Researcher: How does a nanobody hold a surface where greasy and aromatic side chains lie among acids and bases? That is the problem at this site on a bacterial GIY-YIG nuclease family protein.

The target is: MPQHEYFVYIMASSTGTLYVGVTSNLEKRVVEHQQGLIEGFTKKYGCNKLIYFEQTSDVRSALEREKQIKNWRREKKQNLLKTLNPQWKDLSLEW

The starting nanobody is: QVQLVESGGGLVQPGRSLRLSCAASGYSLSYWVAAWYRQAPGKQRELVASIIGTSVTNYADSVKGRFTISRDNGKNTVYLQMNSLKPEDTAVYYCNVNGDYYWGQGTQVTVSS

Predicted complex (target, then binder):
Amino acid sequence: MPQHEYFVYIMASSTGTLYVGVTSNLEKRVVEHQQGLIEGFTKKYGCNKLIYFEQTSDVRSALEREKQIKNWRREKKQNLLKTLNPQWKDLSLEW
Amino acid sequence: QVQLVESGGGLVQPGRSLRLSCAASGYSLSYWVAAWYRQAPGKQRELVASIIGTSVTNYADSVKGRFTISRDNGKNTVYLQMNSLKPEDTAVYYCNVNGDYYWGQGTQVTVSS
């Protein structure tokens, strides 16, 4: 049986607009954002750079975490990134 | 829920090395977001090192060139290699996974003559 993997992730635009999402397939979902295949916020604001992600095997934890991070003020999201990815490098380039 | 267990702390002389380990249970370490923090008595907790993705790392200025964060995907473990230890490195060291979400209990590192 394949392991269940869930990812909570942050996409960014070149101007610093942030999008928080959750998925069971991070690589596919990021490519879909980058190709403009998902209507809505990330397509509208060009949020094509993957700047943060975390993994869990528990879907309920992933959904709760995504909701939690979405509810953070922008400053708190930026403080997390300042610690972990201060240059906002596109993490999808490591794939 | 992720369980984090730190190990590898202890009392060492200045100039020596220690390797801290943080083992996570129940989850894969591939594409892990991990960090080490430390807190000395009477001080605020500070970031020591972090890794996100396969190769994006950051270090506090006070430890650059002496400490290295790494992980072993096969062992579900994150490491902090601490070389050239100084008395100023004395602190409780905490493992952190998934941003600020999961924390270990801490392991004491004491650097003294």

Modeller: Every effect on binding here comes from computed structures and a calculated assessment of their interfaces, not from experiment. Numbering runs sequentially along each chain, without an antibody scheme. Each step makes swaps in the current lead, the best binder so far.

Researcher: Take I to L at position 52 in CDR2 and Y to D at position 101 in CDR3. I52 rests against target Y52 and L91, and Y101 against target R65. Would binding be unaffected?

Modeller: No, predicted binding drops sharply. No reliable pose emerges to show which swap is responsible, and the starting design stays.

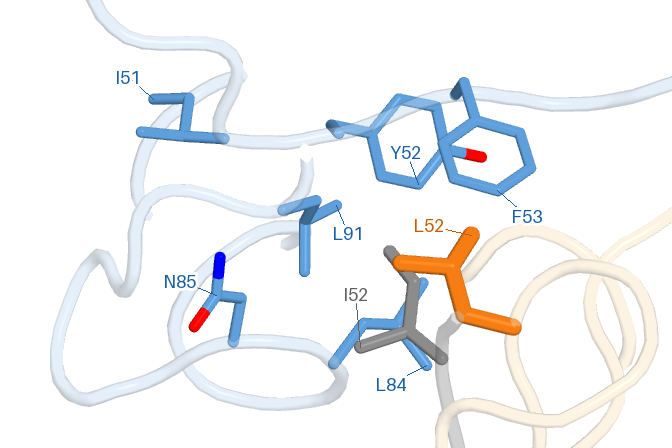
I to L at position 52 near target Y52 and L91, with the old side chain gray, the new one orange and target residues blue. Dashes in these pictures mark polar contacts in a single prediction; a bond that most other predictions lack is treated as absent in the text.

Researcher: Suppose we swap V to A at position 33 in CDR1, where valine touches target E54 and L84. Is that an upgrade?

Modeller: No, a predicted downgrade, so valine stays. The pose becomes uncertain; in this design, the trimmed methyl groups may help seat the binder.

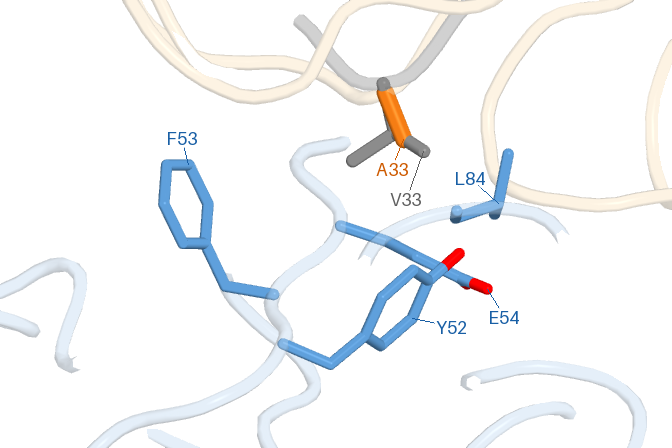
V to A at position 33, beside target E54 and L84.

Researcher: In CDR1, G26 has no steady contact, while Y27 lies against target T56 and S57. Do G to P at position 26 and Y to K at position 27 make a weaker binder?

Modeller: Yes, much weaker in the prediction, with no dependable pose. Proline may restrict the loop, or lysine may replace the ring's packing poorly.

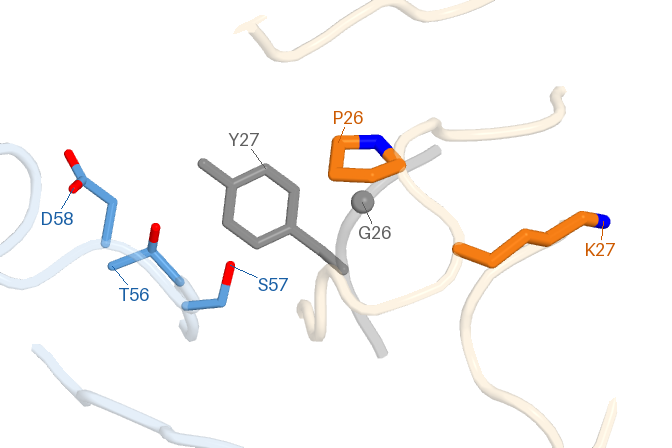
G to P at position 26 and Y to K at position 27, overlaid on the earlier pose near target T56, S57 and D58.

Researcher: Could Y to F at position 27 and Y to R at position 101 cost some grip? The first tyrosine meets target T56 and S57, the second target R65.

Modeller: Yes, the modelled grip loosens greatly, and the binder's placement is unclear. Losing a hydroxyl or adding a positive charge could matter, but this step cannot separate them.

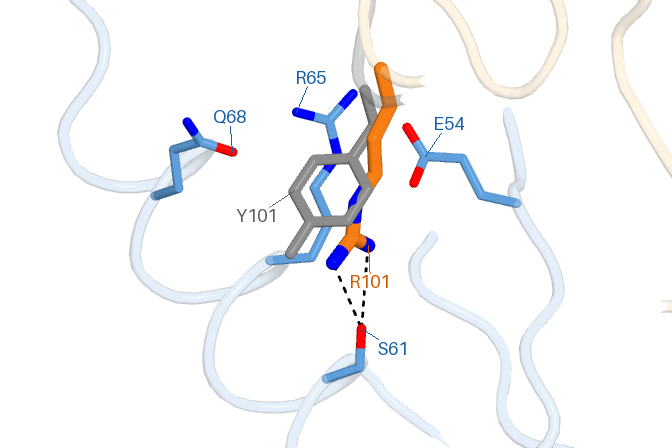
Y to R at position 101, near target E54, S61 and R65.

Researcher: What is the impact of S to W at position 28 and N to F at position 98? S28 in CDR1 grazes target Q55. N98 in CDR3 touches target E54 and hydrogen-bonds to the target's Q55 backbone.

Modeller: Computed binding strength decreases steeply, leaving no trustworthy pose. Phenylalanine's side chain cannot make that hydrogen bond, and either large ring might crowd the interface.

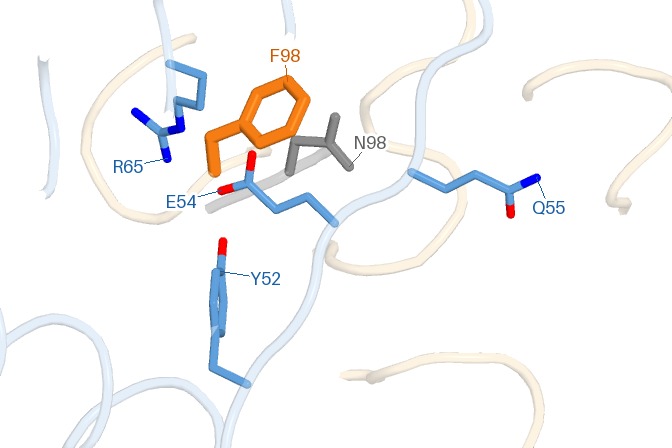
N to F at position 98, near target E54 and Q55.

Researcher: Tell me plainly whether Y to L at position 31 with A to F at position 34 helps or harms. In CDR1, Y31 leans on target F53, and A34 has no lasting contact.

Modeller: It harms predicted binding. With the pose unresolved, lost aromatic packing and crowding within the nanobody are only possibilities.

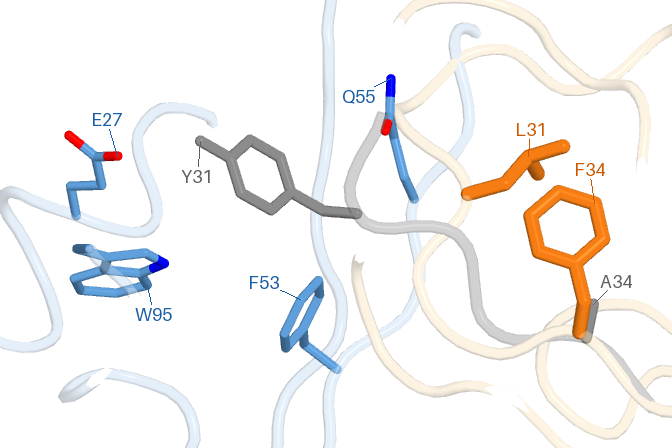
Y to L at position 31 and A to F at position 34, overlaid on the earlier pose near target F53 and Q55.

Researcher: In CDR3, G99 skims target Y52, E54, R65, L80 and L84, and D100 forms a salt bridge with target R65. Would G to Y at position 99 and D to P at position 100 leave binding unaffected?

Modeller: No, expected binding falls a long way, and the starting design remains the current lead. No pose is convincing. Proline removes the bridging charge, and tyrosine may not fit where glycine does.

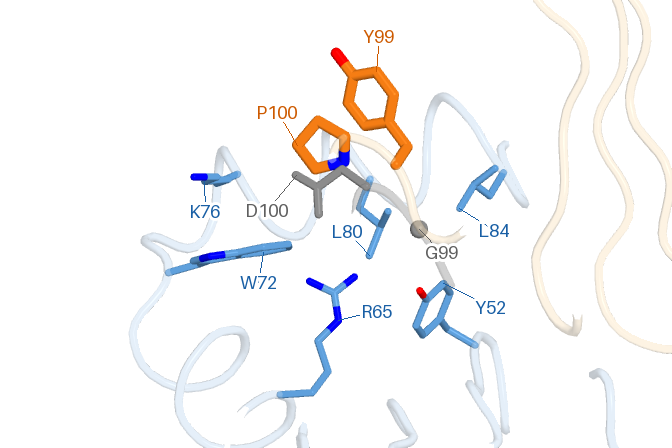
G to Y at position 99 and D to P at position 100, near target R65, W72 and L80.

Researcher: Suppose we make S to G at position 50 and Y to R at position 101. S50 in CDR2 hydrogen-bonds to the target's T83 backbone, and Y101 touches target R65. An upgrade?

Modeller: Yes, a predicted upgrade, and both swaps enter the current lead. G50 only brushes target T83 and L84. R101 hydrogen-bonds to target S61 and lies against target R65 despite their like charges. Binder Y27 and S30 gain hydrogen bonds to target Q55, while binder N58 loses one to target L84. Since the same arginine appears in an unfavorable pair earlier, its companion swap seems to matter; glycine may let the binder settle differently.

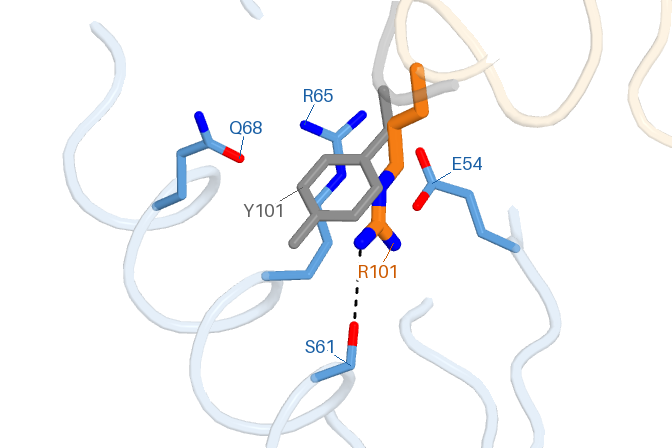
Y to R at position 101, with target E54, S61, R65 and Q68.

Researcher: Do S to T at position 28 and G to E at position 53 weaken the binder? The S28 backbone now hydrogen-bonds to target Q3, and G53 in CDR2 lightly touches target F53 and E94.

Modeller: Yes, it is predicted to be far weaker, with no settled pose. Glutamate may be too large there, or repelled by target E94, though threonine could contribute.

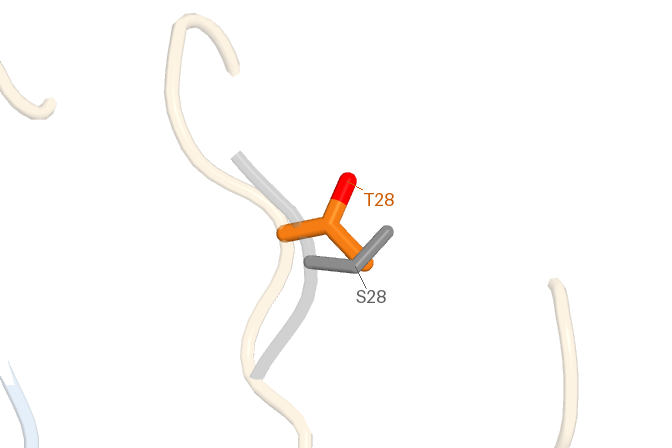
S to T at position 28, with no target residue close enough to draw.

Researcher: Could V to P at position 33 and V to A at position 56 cost grip? V33 now touches target Y52 and L84. V56 in CDR2 rests on target K89 and L91, its backbone hydrogen-bonding to target E94.

Modeller: Yes, the computed grip loosens greatly. A56 keeps the backbone bond but loses the packing. P33 retains valine's partners and adds target E54, while binder Y27 loses contacts with target Q55 and T56. Either lost CDR2 packing or a distorted CDR1 could be responsible.

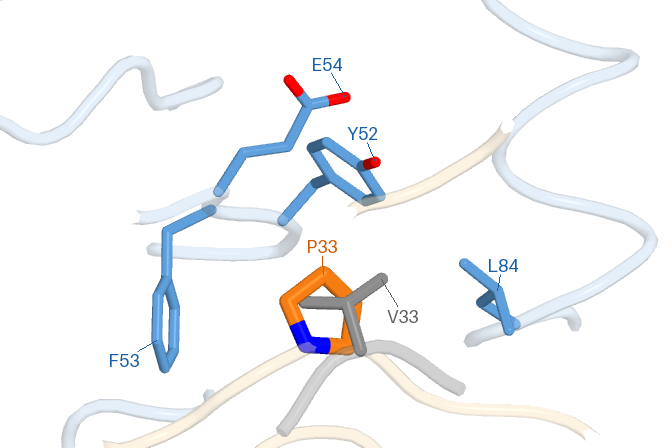
V to P at position 33, beside target Y52, E54 and L84.

Researcher: Identify the impact of V to A at position 33 alone on the current lead, where valine meets target Y52 and L84.

Modeller: Predicted binding strength increases greatly, and alanine is carried forward. A33 keeps only target Y52, but binder W32 gains packing against target F53 and a hydrogen bond to target Q55, which binder S30 now nestles against. Binder Y27 lets go of target Q55, T56 and S57. The smaller residue seems to let CDR1 reseat. This same swap is unfavorable in the starting design, so its benefit depends on binder G50, R101 or both.

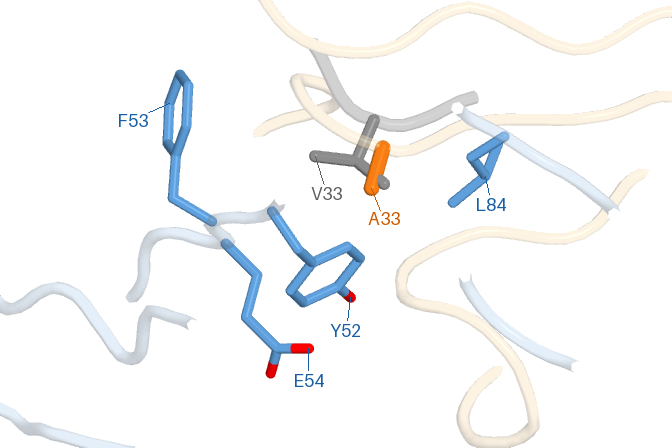
V to A at position 33, with target Y52, F53 and L84.

Researcher: Plainly, do G to Q at position 50 and G to I at position 53 help or harm? G50 grazes target L84, and G53 target F53 and E94.

Modeller: They harm modelled binding severely. There is no reliable pose, but one or both positions may lack room for a large side chain.

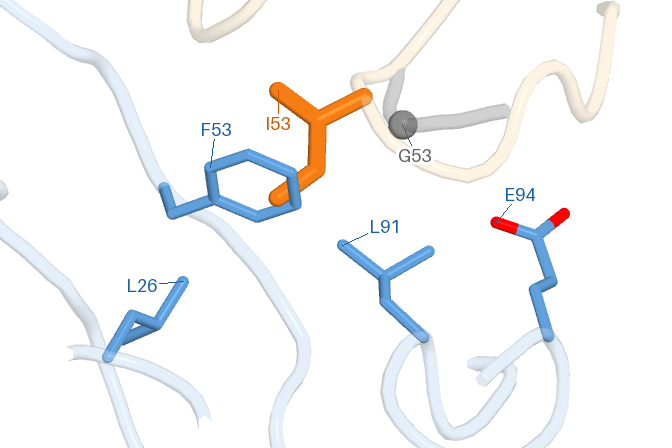
G to I at position 53, overlaid on the earlier pose near target F53, L91 and E94.

Researcher: A34 just reaches target L84, and R101 engages target S61 and R65. Is it true that A to L at position 34 with R to S at position 101 leaves binding unaffected?

Modeller: No, predicted binding drops heavily. L34 still only grazes target L84, S101 has no steady partner, and binder S30 and W32 lose their hold around target Q55. Serine is probably too short to replace arginine, and leucine may disturb CDR1.

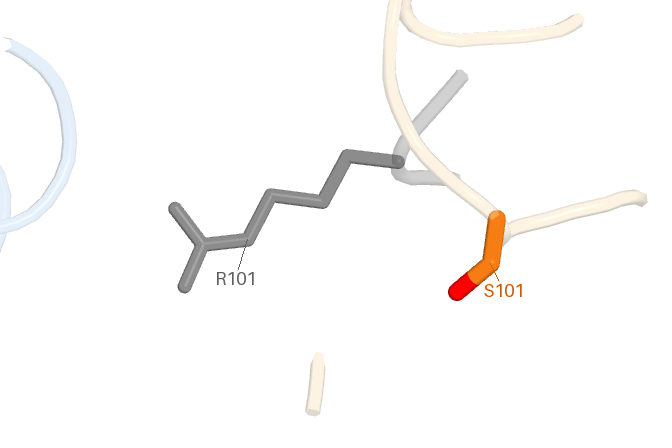
R to S at position 101, with the old binder overlaid on the new pose and no target residue close enough to draw.

Researcher: Suppose we swap W to I at position 32 and T to I at position 54. W32 lies against target F53 and Q55, hydrogen-bonding to the latter. T54 in CDR2 touches target E94 and bonds to it through the backbone. An upgrade?

Modeller: No, a large predicted downgrade. I54 preserves both contacts, whereas I32 scarcely reaches target F53 and Q55. That suggests the missing indole ring and its hydrogen bond matter, although neither swap is isolated.

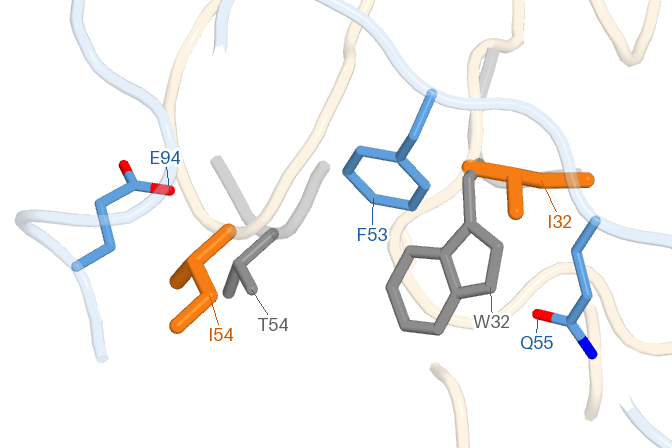
W to I at position 32 and T to I at position 54, with target F53, Q55 and E94.

Researcher: Does S to K at position 30, where the CDR1 serine sits against target Q55, make a weaker binder?

Modeller: Yes, far weaker as modelled. K30 finds no stable contact. Binder W32 loses target F53 and Q55, and binder A33 loses target Y52, although binder Y31 picks up target F7 and F53. The long, charged side chain apparently cannot take serine's place without shifting the loop.

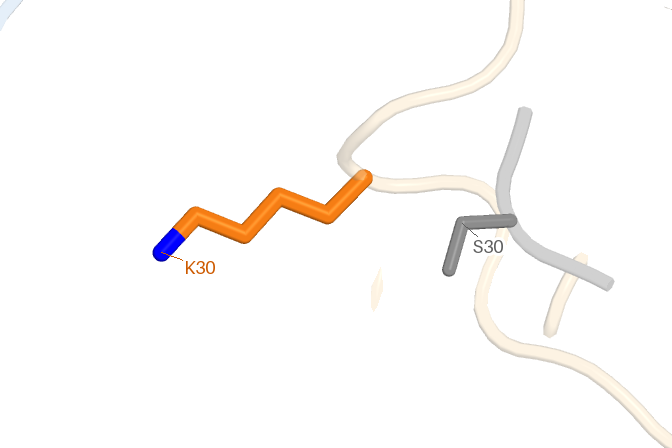
S to K at position 30, with the old binder overlaid on the new pose and no target residue near enough to show.

Researcher: Could D to E at position 100 and R to K at position 101 cost grip? D100 forms salt bridges with target R65 and K76 and touches target W72. R101 meets target S61 and R65.

Modeller: Yes, the predicted grip loosens drastically, and the pose is uncertain. Both charges are conserved, so reach and shape probably matter at one or both positions.

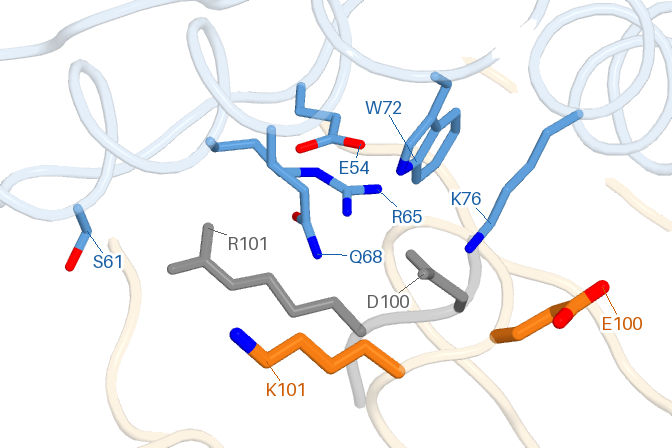
D to E at position 100 and R to K at position 101, near target S61, R65, W72 and K76.

Researcher: What is the impact of Y to I at position 31 and I to L at position 52? Y31 has no steady contact in the current lead, while I52 sits among target Y52, L84, N85 and L91.

Modeller: Computed binding strength increases, and both swaps are kept. I31 also lacks a steady partner and L52 touches the same residues as isoleucine, so the contacts do not explain the gain.

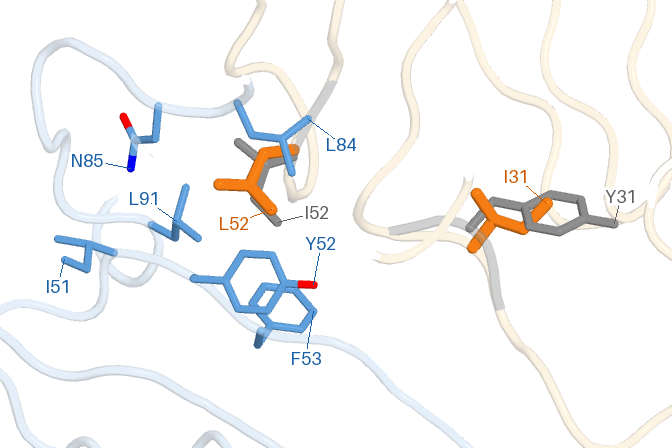
Y to I at position 31 and I to L at position 52, with target Y52, L84, N85 and L91.

Researcher: Which design is best overall?

Modeller: That one, with far better predicted binding than the start and a confidently modelled interface. It carries I31, A33, G50, L52 and R101.

Its sequence is: QVQLVESGGGLVQPGRSLRLSCAASGYSLSIWAAAWYRQAPGKQRELVAGILGTSVTNYADSVKGRFTISRDNGKNTVYLQMNSLKPEDTAVYYCNVNGDRYWGQGTQVTVSS

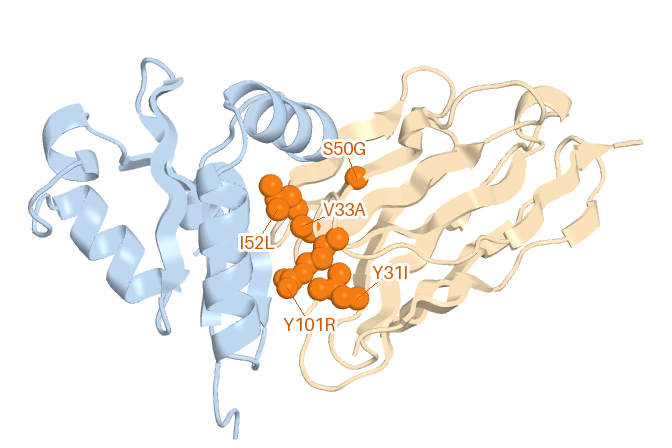
The whole final complex, with the target pale blue, the binder pale orange and side chains that differ from the start as orange spheres.

Researcher: What does this target want from a binder?

Modeller: In CDR1, the predictions favor an aromatic hydrogen-bond donor, W32, against target F53 and Q55, with small residues at binder positions 30 and 33. The binder's S28 backbone bonds to target T56 and S57.

In CDR2, they favor aliphatic L52 and V56 around target L91, with the hydroxyl-bearing T54 and S55 hydrogen-bonding to target E94. Binder N58 bonds to the target backbone at K82 and T83, and framework L47 also rests on that threonine.

In CDR3, they favor N98 against target E54, a short acid at position 100 bridging target R65 and K76, and arginine at position 101 reaching target E54 and S61. Several of these preferences rest on contacts or paired swaps alone.

The predictions argue against lysine at binder position 30 and, less certainly, against bulk replacing the glycines at 50, 53 and 99, new prolines in the loops, or treating like charges as interchangeable. They also favor revisiting a rejected swap once the interface changes, as alanine at position 33 shows.